# Mutating an antibody Fv against the KH-like domain of Der

Our target was the KH-like domain of the GTPase Der from Psychrobacter sp.

Target sequence: FKVSTNRLTQILEDAVAANPPPMSGGRRIKLRYAHLGGHNPPIIVIHGNQTGSLPKSYQRYLENEFRKVFNLEGTPLKVEFKLNT

Starting Fv, numbered sequentially along each chain: VH: EVQLQESGPSLVKPSQTLSLTCSVTGDSVTSLAWSWIRKFPGNKLEYMGYIDSGGSTNYHPSLKSRISITRDTSKNQYYLQLNSVTTEDTATYYCARHSGDYWGQGTSVTVSS VL: DIVLTQSPATLSVTPGDSVSLSCRASQSVSNKLHWYQQKSHESPRLLIKYANELMSGIPSRFSGSGSGTDFTLSINSVETEDFGMYFCQQLGEDTRTFGGGTKLEIK

Here is the predicted structure of the unmutated complex.
């Protein structure tokens, strides 16, 4: 499983544009970029501000969007979030 | 196939509330964000606002004091309420998936006494 | 708000001509610019997302280019079903805006 940071970030941007993350603390949560963080299973790492405030339902939304694009039904995929403010 | 259909009155009096319904089939109103857009006479488009998958809303700043977007997940519908309408709110109103890939047919609303 | 200026306002052509429609943003939107077509009595139809990504089912005679503030929609060899309104939309900030449109009409 190989994919570029540019493609992962574009998939993230499409997902955010289709369904923006909610406000937290009066500010919109911003997700800045995504990269591959591991293999077997694939781990997608997403960086942004306020990532600790993302609702679990929105985290599941993002996981599902990546699974759809890569057609990984029945294959493990993990998404991890990091704060980089 | 995802389909959206607007419904509501075609005529509303000034100072009243415009209420529109968007019925969604082929997708869930909780899967993505869903928006309302209107087209004024003269072909100007305005993004009015949206409701996201979690039920939070975002509104165009010029409408923020008068607009409400809500949903009913059991009916798979979302709604527009626009308070205190004037003749300047006369437009064709569209519901759309926020990504812009699916639109309703549009409903014409005239605000007139 | 980011203002999108579309030019020309009207473009009169004969089927078979190739055309370019301009959209200019008041500030950079990177690649976050979509193109829509709206024919008479129809809803808007998304043609191109992110400046140059052609949507599924859109004929290959349509293409998009540009980034930052200057964007172009090109139609190679216009067909009769292509006449109508064309709008650009920016997603560079939370408040999305549309351009004023270009009407593509038969000469």

Every structure and change in binding here was predicted, not measured.

## 1. Light-chain Tyr50Arg

We began in CDR-L2, where Tyr50 packed against the target's helical Asp14 and hydrogen-bonded to it. With Tyr50Arg in place, predicted binding rose, and we kept it. Arginine formed a salt bridge with Asp14, so this acidic spot probably preferred a positive partner. Heavy-chain His98 also gained packing on target Ala18.

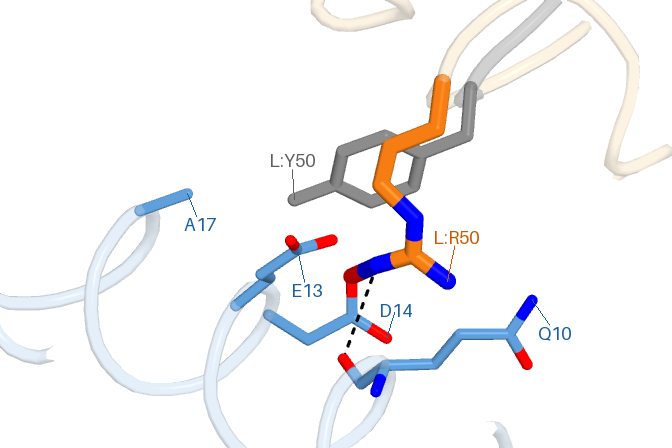
Light-chain Tyr50Arg is shown near target Glu13 and Asp14, with the old side chain gray, the new one orange and target residues blue. The close-ups each come from a single predicted structure, whose polar contacts are dashed; a bond that most other predictions lack is treated as absent in the text.

## 2. Light-chain Arg50Tyr, Glu93Asp and Asp94Glu

Arg50 paired with target Asp14; in CDR-L3, Glu93 had no lasting contact and Asp94 paired with target Arg28. This mutant's predicted affinity was far lower than that of the best design so far. It had no reliable pose to inspect. Losing arginine's charge plausibly contributed, but three things changed at once.

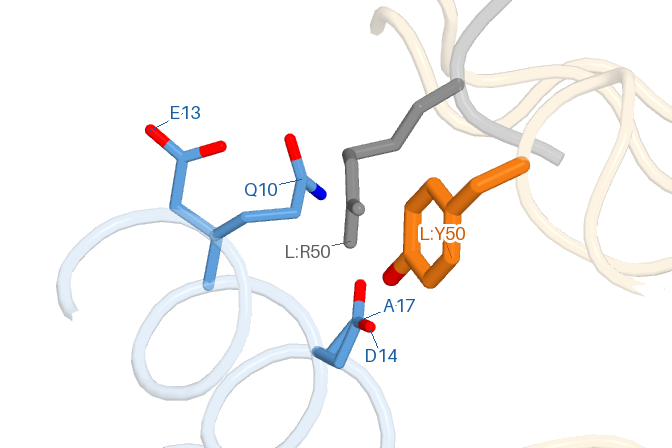
Light-chain Arg50Tyr is shown near target Glu13 and Asp14.

## 3. Heavy-chain Ala33Ser and Tyr50Met

Ala33, in CDR-H1, made a backbone-to-backbone hydrogen bond with target Ala18, while Tyr50, in CDR-H2, rested on target Pro20. The modelled interaction came out far worse. Both contacts survived, and serine added a hydrogen bond to target Asn19. However, heavy-chain His98 lost target Ala18, and light-chain Arg96 lost its bond to target Ala17. Either mutation might have disturbed the fit.

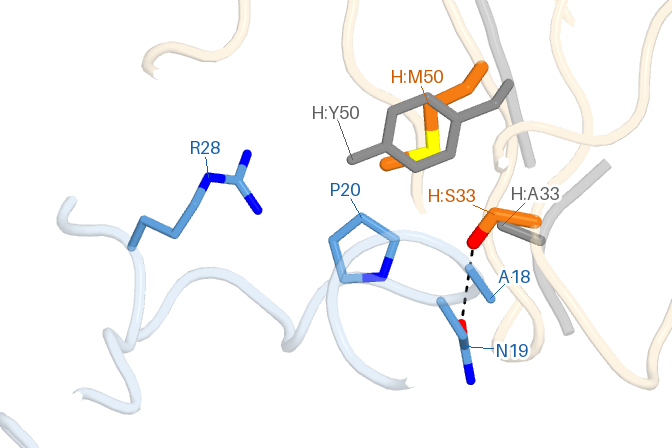
Heavy-chain Ala33Ser and Tyr50Met are shown with target Ala18, Asn19 and Pro20.

## 4. Heavy-chain Ala33Tyr

Next, that same alanine, backbone-bonded to target Ala18, became tyrosine. Predicted affinity worsened sharply. The Fv bound differently in the model, with the tyrosine packing on target Thr5 and hydrogen-bonding to Asn6. So close a backbone approach probably left no room for a ring.

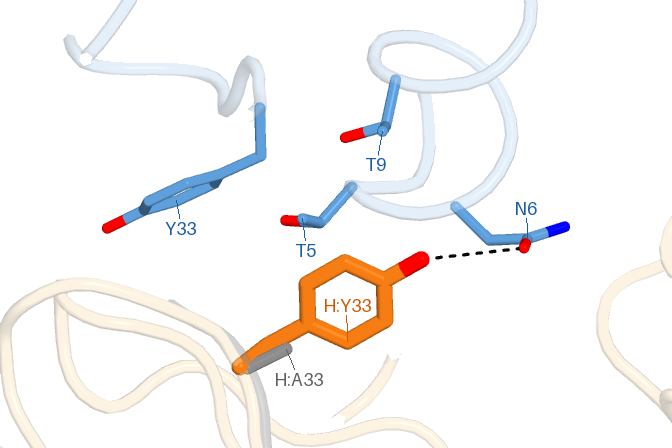
Heavy-chain Ala33Tyr is shown near target Thr5 and Asn6, with the old binder laid onto the new pose.

## 5. Heavy-chain His98Asn and light-chain Arg50Tyr

His98, in CDR-H3, lay against target Ala18 and Pro20, and Arg50 paired with target Asp14. This mutant seemed, by prediction, to bind far less strongly. No dependable pose emerged. Removing both a packing ring and a charge offered a possible explanation, without telling us which mattered more.

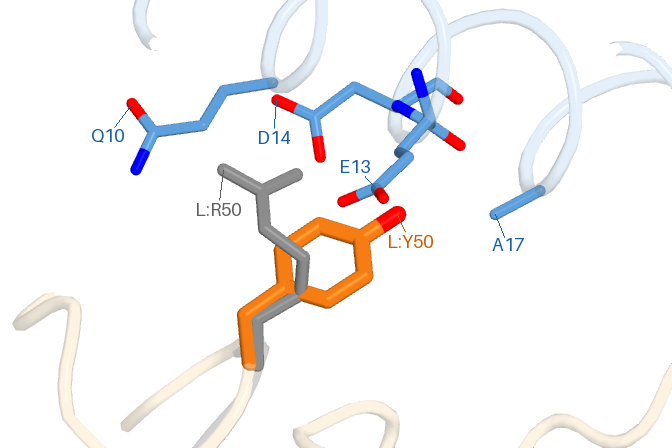
Light-chain Arg50Tyr is shown near target Asp14, with the mutant laid onto the earlier design's pose.

## 6. Heavy-chain Asp52Ser and His98Leu, light-chain Arg50Tyr

Here the same histidine and arginine changed along with CDR-H2's Asp52, which only grazed target Asn19 and Pro20. With these mutations in place, predicted binding fell steeply, again without a trustworthy pose. Because the arginine went too, we could not judge leucine or serine separately.

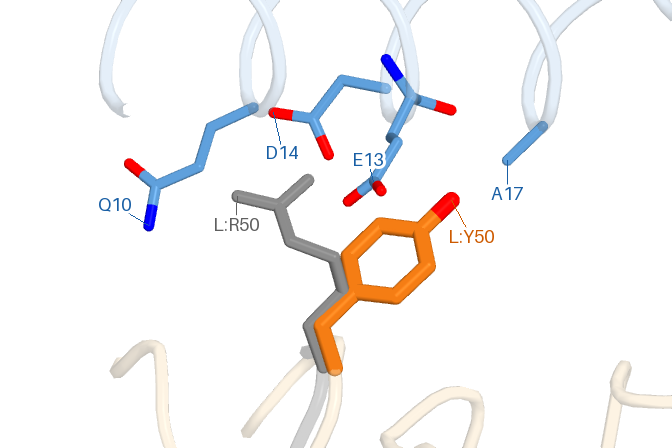
Light-chain Arg50Tyr is shown beside target Glu13 and Asp14, with the mutant overlaid on the earlier design's pose.

## 7. Heavy-chain Leu32Tyr and light-chain Thr95Pro

Leu32, in CDR-H1, packed on the target's helical Tyr61; Thr95, in CDR-L3, had no persistent contact. Predicted affinity was higher than for the best design so far, and both mutations went forward.

Tyrosine packed on target Ala18, Tyr61 and Glu65 and hydrogen-bonded to Glu65 and Lys68. Elsewhere, heavy-chain Tyr50 gained a hydrogen bond to target Arg28, and light-chain Lys32 a salt bridge with target Glu13. A ring with a polar tip plausibly suited this mixed surface, though proline, still without steady contact, might have helped by stiffening its loop.

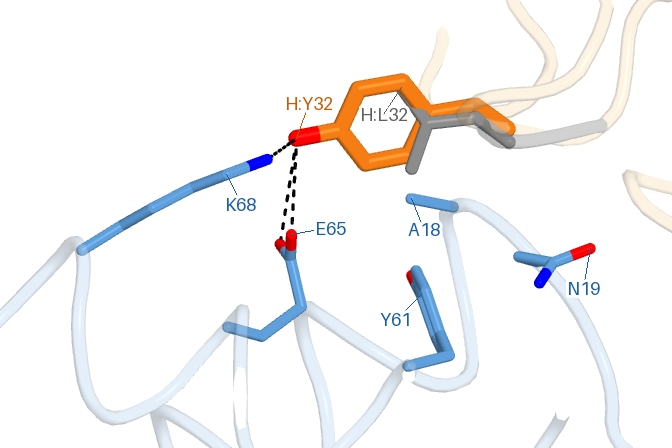
Heavy-chain Leu32Tyr is shown with target Ala18, Tyr61, Glu65 and Lys68.

## 8. Heavy-chain Ser53Gly and Ser99Arg

Ser53, in CDR-H2, hydrogen-bonded to target Asn19 through both backbone and side chain, and Ser99, in CDR-H3, packed on target Ala18. The computed interaction was far poorer. Glycine kept only the backbone bond, arginine still touched Ala18 but formed no salt bridge, and heavy-chain Tyr32 stopped packing on target Glu65. The missing hydroxyl or the added bulk could have been responsible.

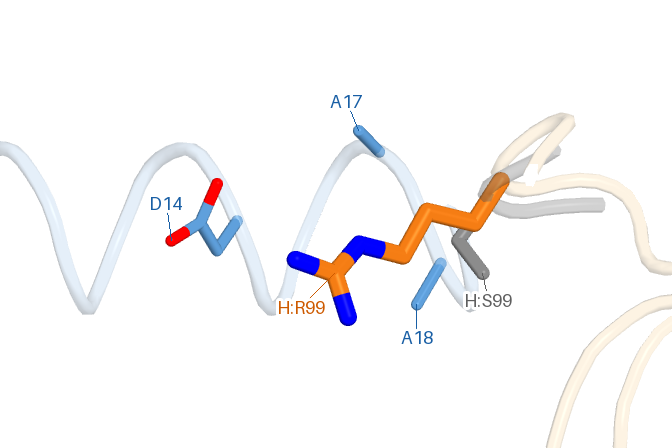
Heavy-chain Ser99Arg is shown near target Asp14, Ala17 and Ala18.

## 9. Heavy-chain Tyr50Gly

By now, this tyrosine both covered target Pro20 and hydrogen-bonded to Arg28. With glycine there, predicted affinity dropped sharply. Both contacts vanished. Aromatic rings pack well against proline, and removing this one probably left a gap.

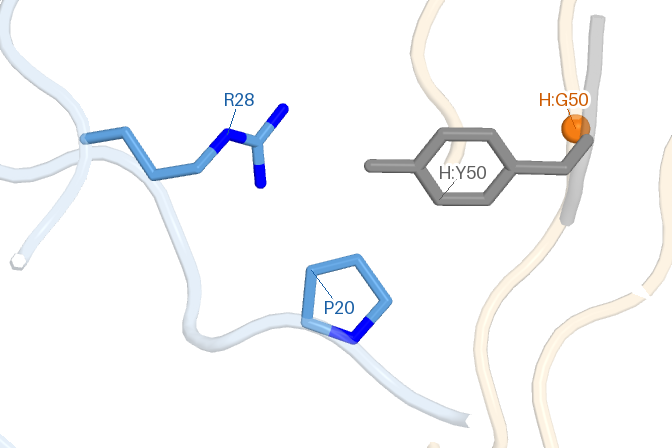
Heavy-chain Tyr50Gly is shown with target Pro20 and Arg28.

## 10. Heavy-chain Asp52Asn and Asp101Glu, light-chain Asp94Glu

Asp52 brushed target Asn19, Asp101 in CDR-H3 had no steady contact, and Asp94 paired with target Arg28. The mutant appeared in the model to bind about as strongly as the best design so far, and was not kept.

Asparagine, which can donate hydrogen bonds, reached the backbone of target Pro20, and heavy-chain Ser56 packed on target Pro22. But Glu94 merely packed on Arg28, and light-chain Arg50 lost a salt bridge it had acquired with target Glu13. Gains and losses may have cancelled.

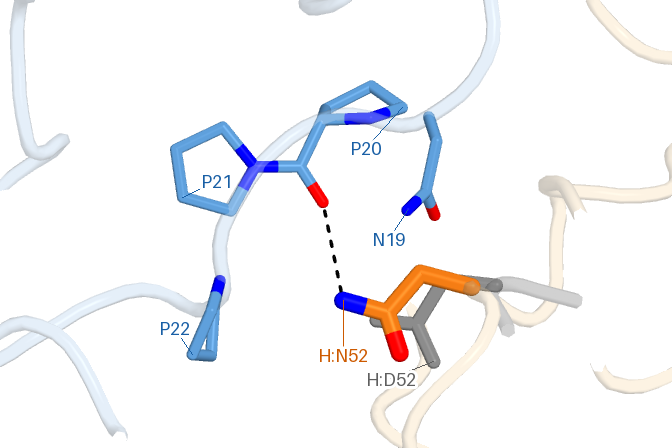
Heavy-chain Asp52Asn is shown beside target Asn19, Pro20, Pro21 and Pro22.

## 11. Heavy-chain Asp52Asn and light-chain Asp94Glu

The aspartates facing target Asn19 and Arg28 changed again, this time by themselves. With this pair in place, predicted binding stayed level, and it was not kept. Much the same trade recurred, although Glu94 only skimmed Arg28 and heavy-chain Tyr50 lost its bond there. Heavy-chain Asp101Glu had apparently mattered little.

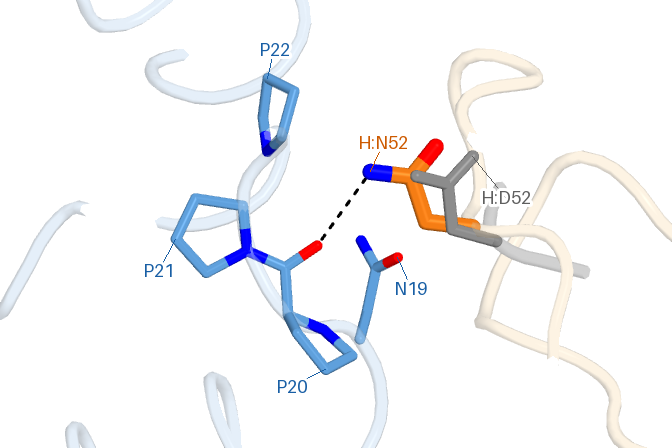
Heavy-chain Asp52Asn is shown with the target loop from Asn19 to Pro22.

## 12. Heavy-chain Tyr32Leu and Asp52Ser, light-chain Arg50Tyr

Tyr32 spanned target Ala18, Tyr61, Glu65 and Lys68, and Asp52 grazed target Asn19. Arg50 packed on target Gln10 and paired with Glu13 and Asp14. Predicted affinity was far below that of the best design so far.

The pose shifted. Leucine kept only Ala18 and Tyr61, serine hardly touched the target, and the restored tyrosine contacted just Asp14, which light-chain Lys49 no longer paired with. Losing polar contacts in both patches probably explained the drop.

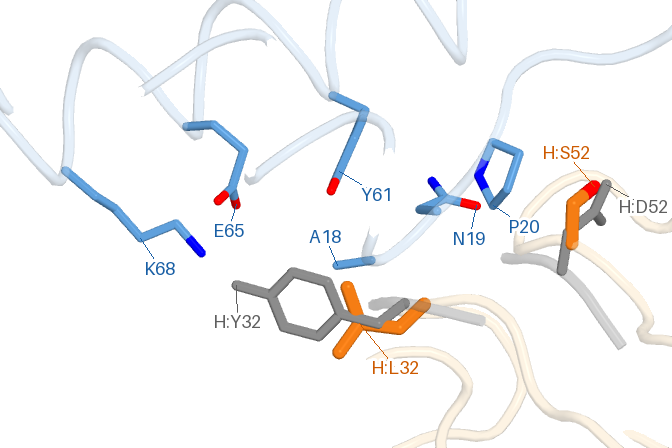
Heavy-chain Tyr32Leu and Asp52Ser are shown with target Asn19, Tyr61, Glu65 and Lys68.

## 13. Heavy-chain Asp52Asn and Asn58Asp, light-chain Asp94Glu

Asp52 brushed target Asn19, Asn58 in CDR-H2 brushed target Arg28, and Asp94 held the salt bridge to that arginine. The modelled interaction came out better, and all three mutations were carried forward.

Asp58 now made the salt bridge, with Glu94 packing alongside; the contacts to target Pro20 and Pro22 returned. Mutant 11 differed only in lacking Asn58Asp, so that mutation made the difference in this background, probably by giving Arg28 a charged partner again.

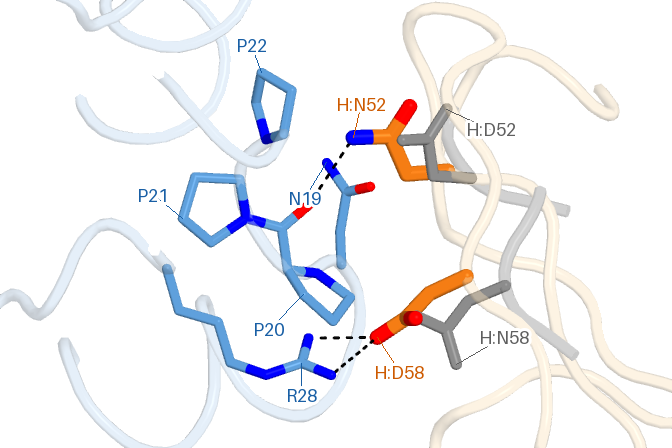
Heavy-chain Asp52Asn and Asn58Asp are shown with target Pro20, Pro22 and Arg28.

## 14. Light-chain Arg96Phe

Arg96, in CDR-L3, hydrogen-bonded to the backbone of target Ala17. With phenylalanine, predicted affinity worsened. The ring found no stable contact, and heavy-chain His98 slipped off target Ala18, although light-chain Glu94 gained a salt bridge with target Arg28. The position seemed to need a hydrogen-bond donor.

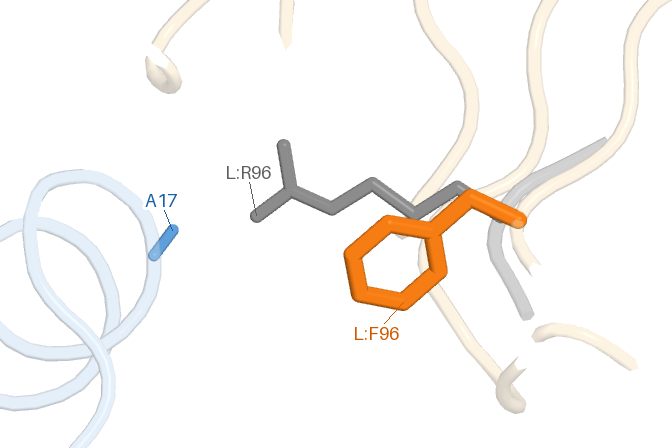
Light-chain Arg96Phe is shown beside target Ala17.

## 15. Heavy-chain Tyr32Trp and Ser53Tyr, light-chain Arg50Thr

Tyr32 hydrogen-bonded to target Glu65 and Lys68, Ser53 to target Asn19, and Arg50 paired with target Asp14. This mutant looked, in the prediction, to bind far more weakly. It gave no convincing pose, so crowding by larger rings and the lost charge both remained guesses.

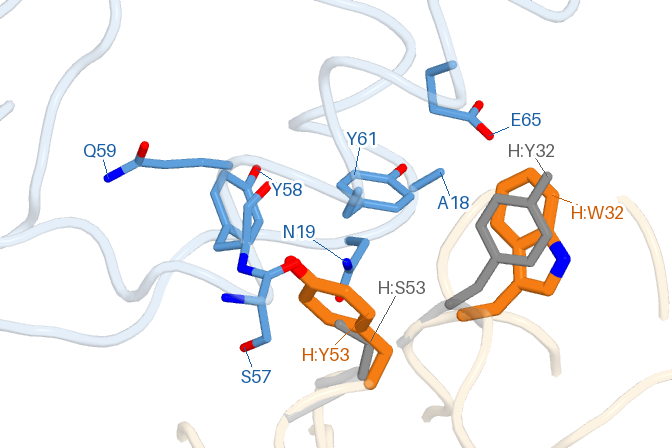
Heavy-chain Tyr32Trp and Ser53Tyr are shown near target Asn19, Tyr61 and Glu65, with the mutant laid onto the earlier design's pose.

## 16. Heavy-chain Tyr32Asp, Asn52Pro and Ser56Gln

Tyr32 lay against target Tyr61 and Glu65, Asn52 bonded to target Pro20's backbone, and Ser56 packed on target Pro22. With these mutations in place, predicted binding fell heavily, and no reliable pose appeared. Aspartate might have repelled Glu65, and proline cannot donate a hydrogen bond, but neither was tested alone.

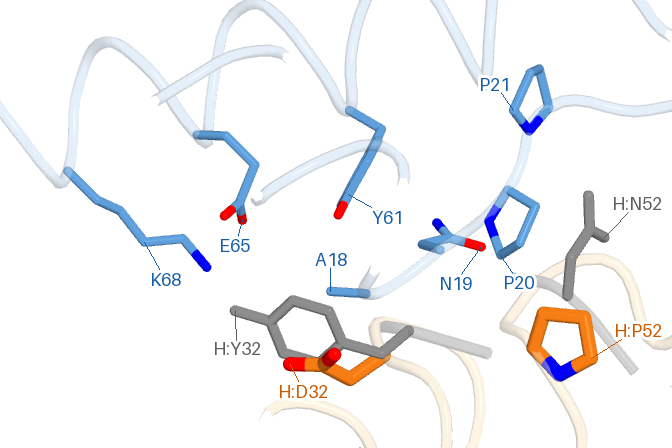
Heavy-chain Tyr32Asp and Asn52Pro are shown with target Pro20, Tyr61 and Glu65.

## What this target wants

The best design overall was mutant 13, with a confidently modelled interface and far better predicted binding than the start. It carried heavy-chain Leu32Tyr, Asp52Asn and Asn58Asp, and light-chain Tyr50Arg, Asp94Glu and Thr95Pro.

Final sequence: VH: EVQLQESGPSLVKPSQTLSLTCSVTGDSVTSYAWSWIRKFPGNKLEYMGYINSGGSTDYHPSLKSRISITRDTSKNQYYLQLNSVTTEDTATYYCARHSGDYWGQGTSVTVSS VL: DIVLTQSPATLSVTPGDSVSLSCRASQSVSNKLHWYQQKSHESPRLLIKRANELMSGIPSRFSGSGSGTDFTLSINSVETEDFGMYFCQQLGEEPRTFGGGTKLEIK

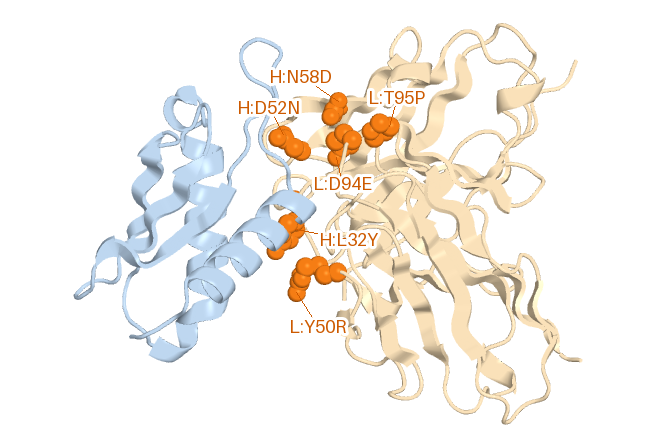
The whole final complex is shown with the target pale blue, the binder pale orange and side chains that differ from the start as orange spheres.

So what did the predictions favor? On the light chain, they favored positive charge facing target Glu13 and Asp14, from Arg50 alongside Lys32 and Lys49, and a donor, Arg96, for target Ala17's backbone.

On the heavy chain, they favored a small residue at 33 against target Ala18, tyrosine at 50 over target Pro20, and an acid at 58 for target Arg28. With less certainty, since these changed only in combination, they favored Tyr32 across target Tyr61, Glu65 and Lys68, Ser53 at target Asn19, and His98 and Ser99 against target Ala18.

They argued against bulk at heavy-chain 33, stripping the ring from heavy-chain 50, and giving up either light-chain arginine, at 50 or 96.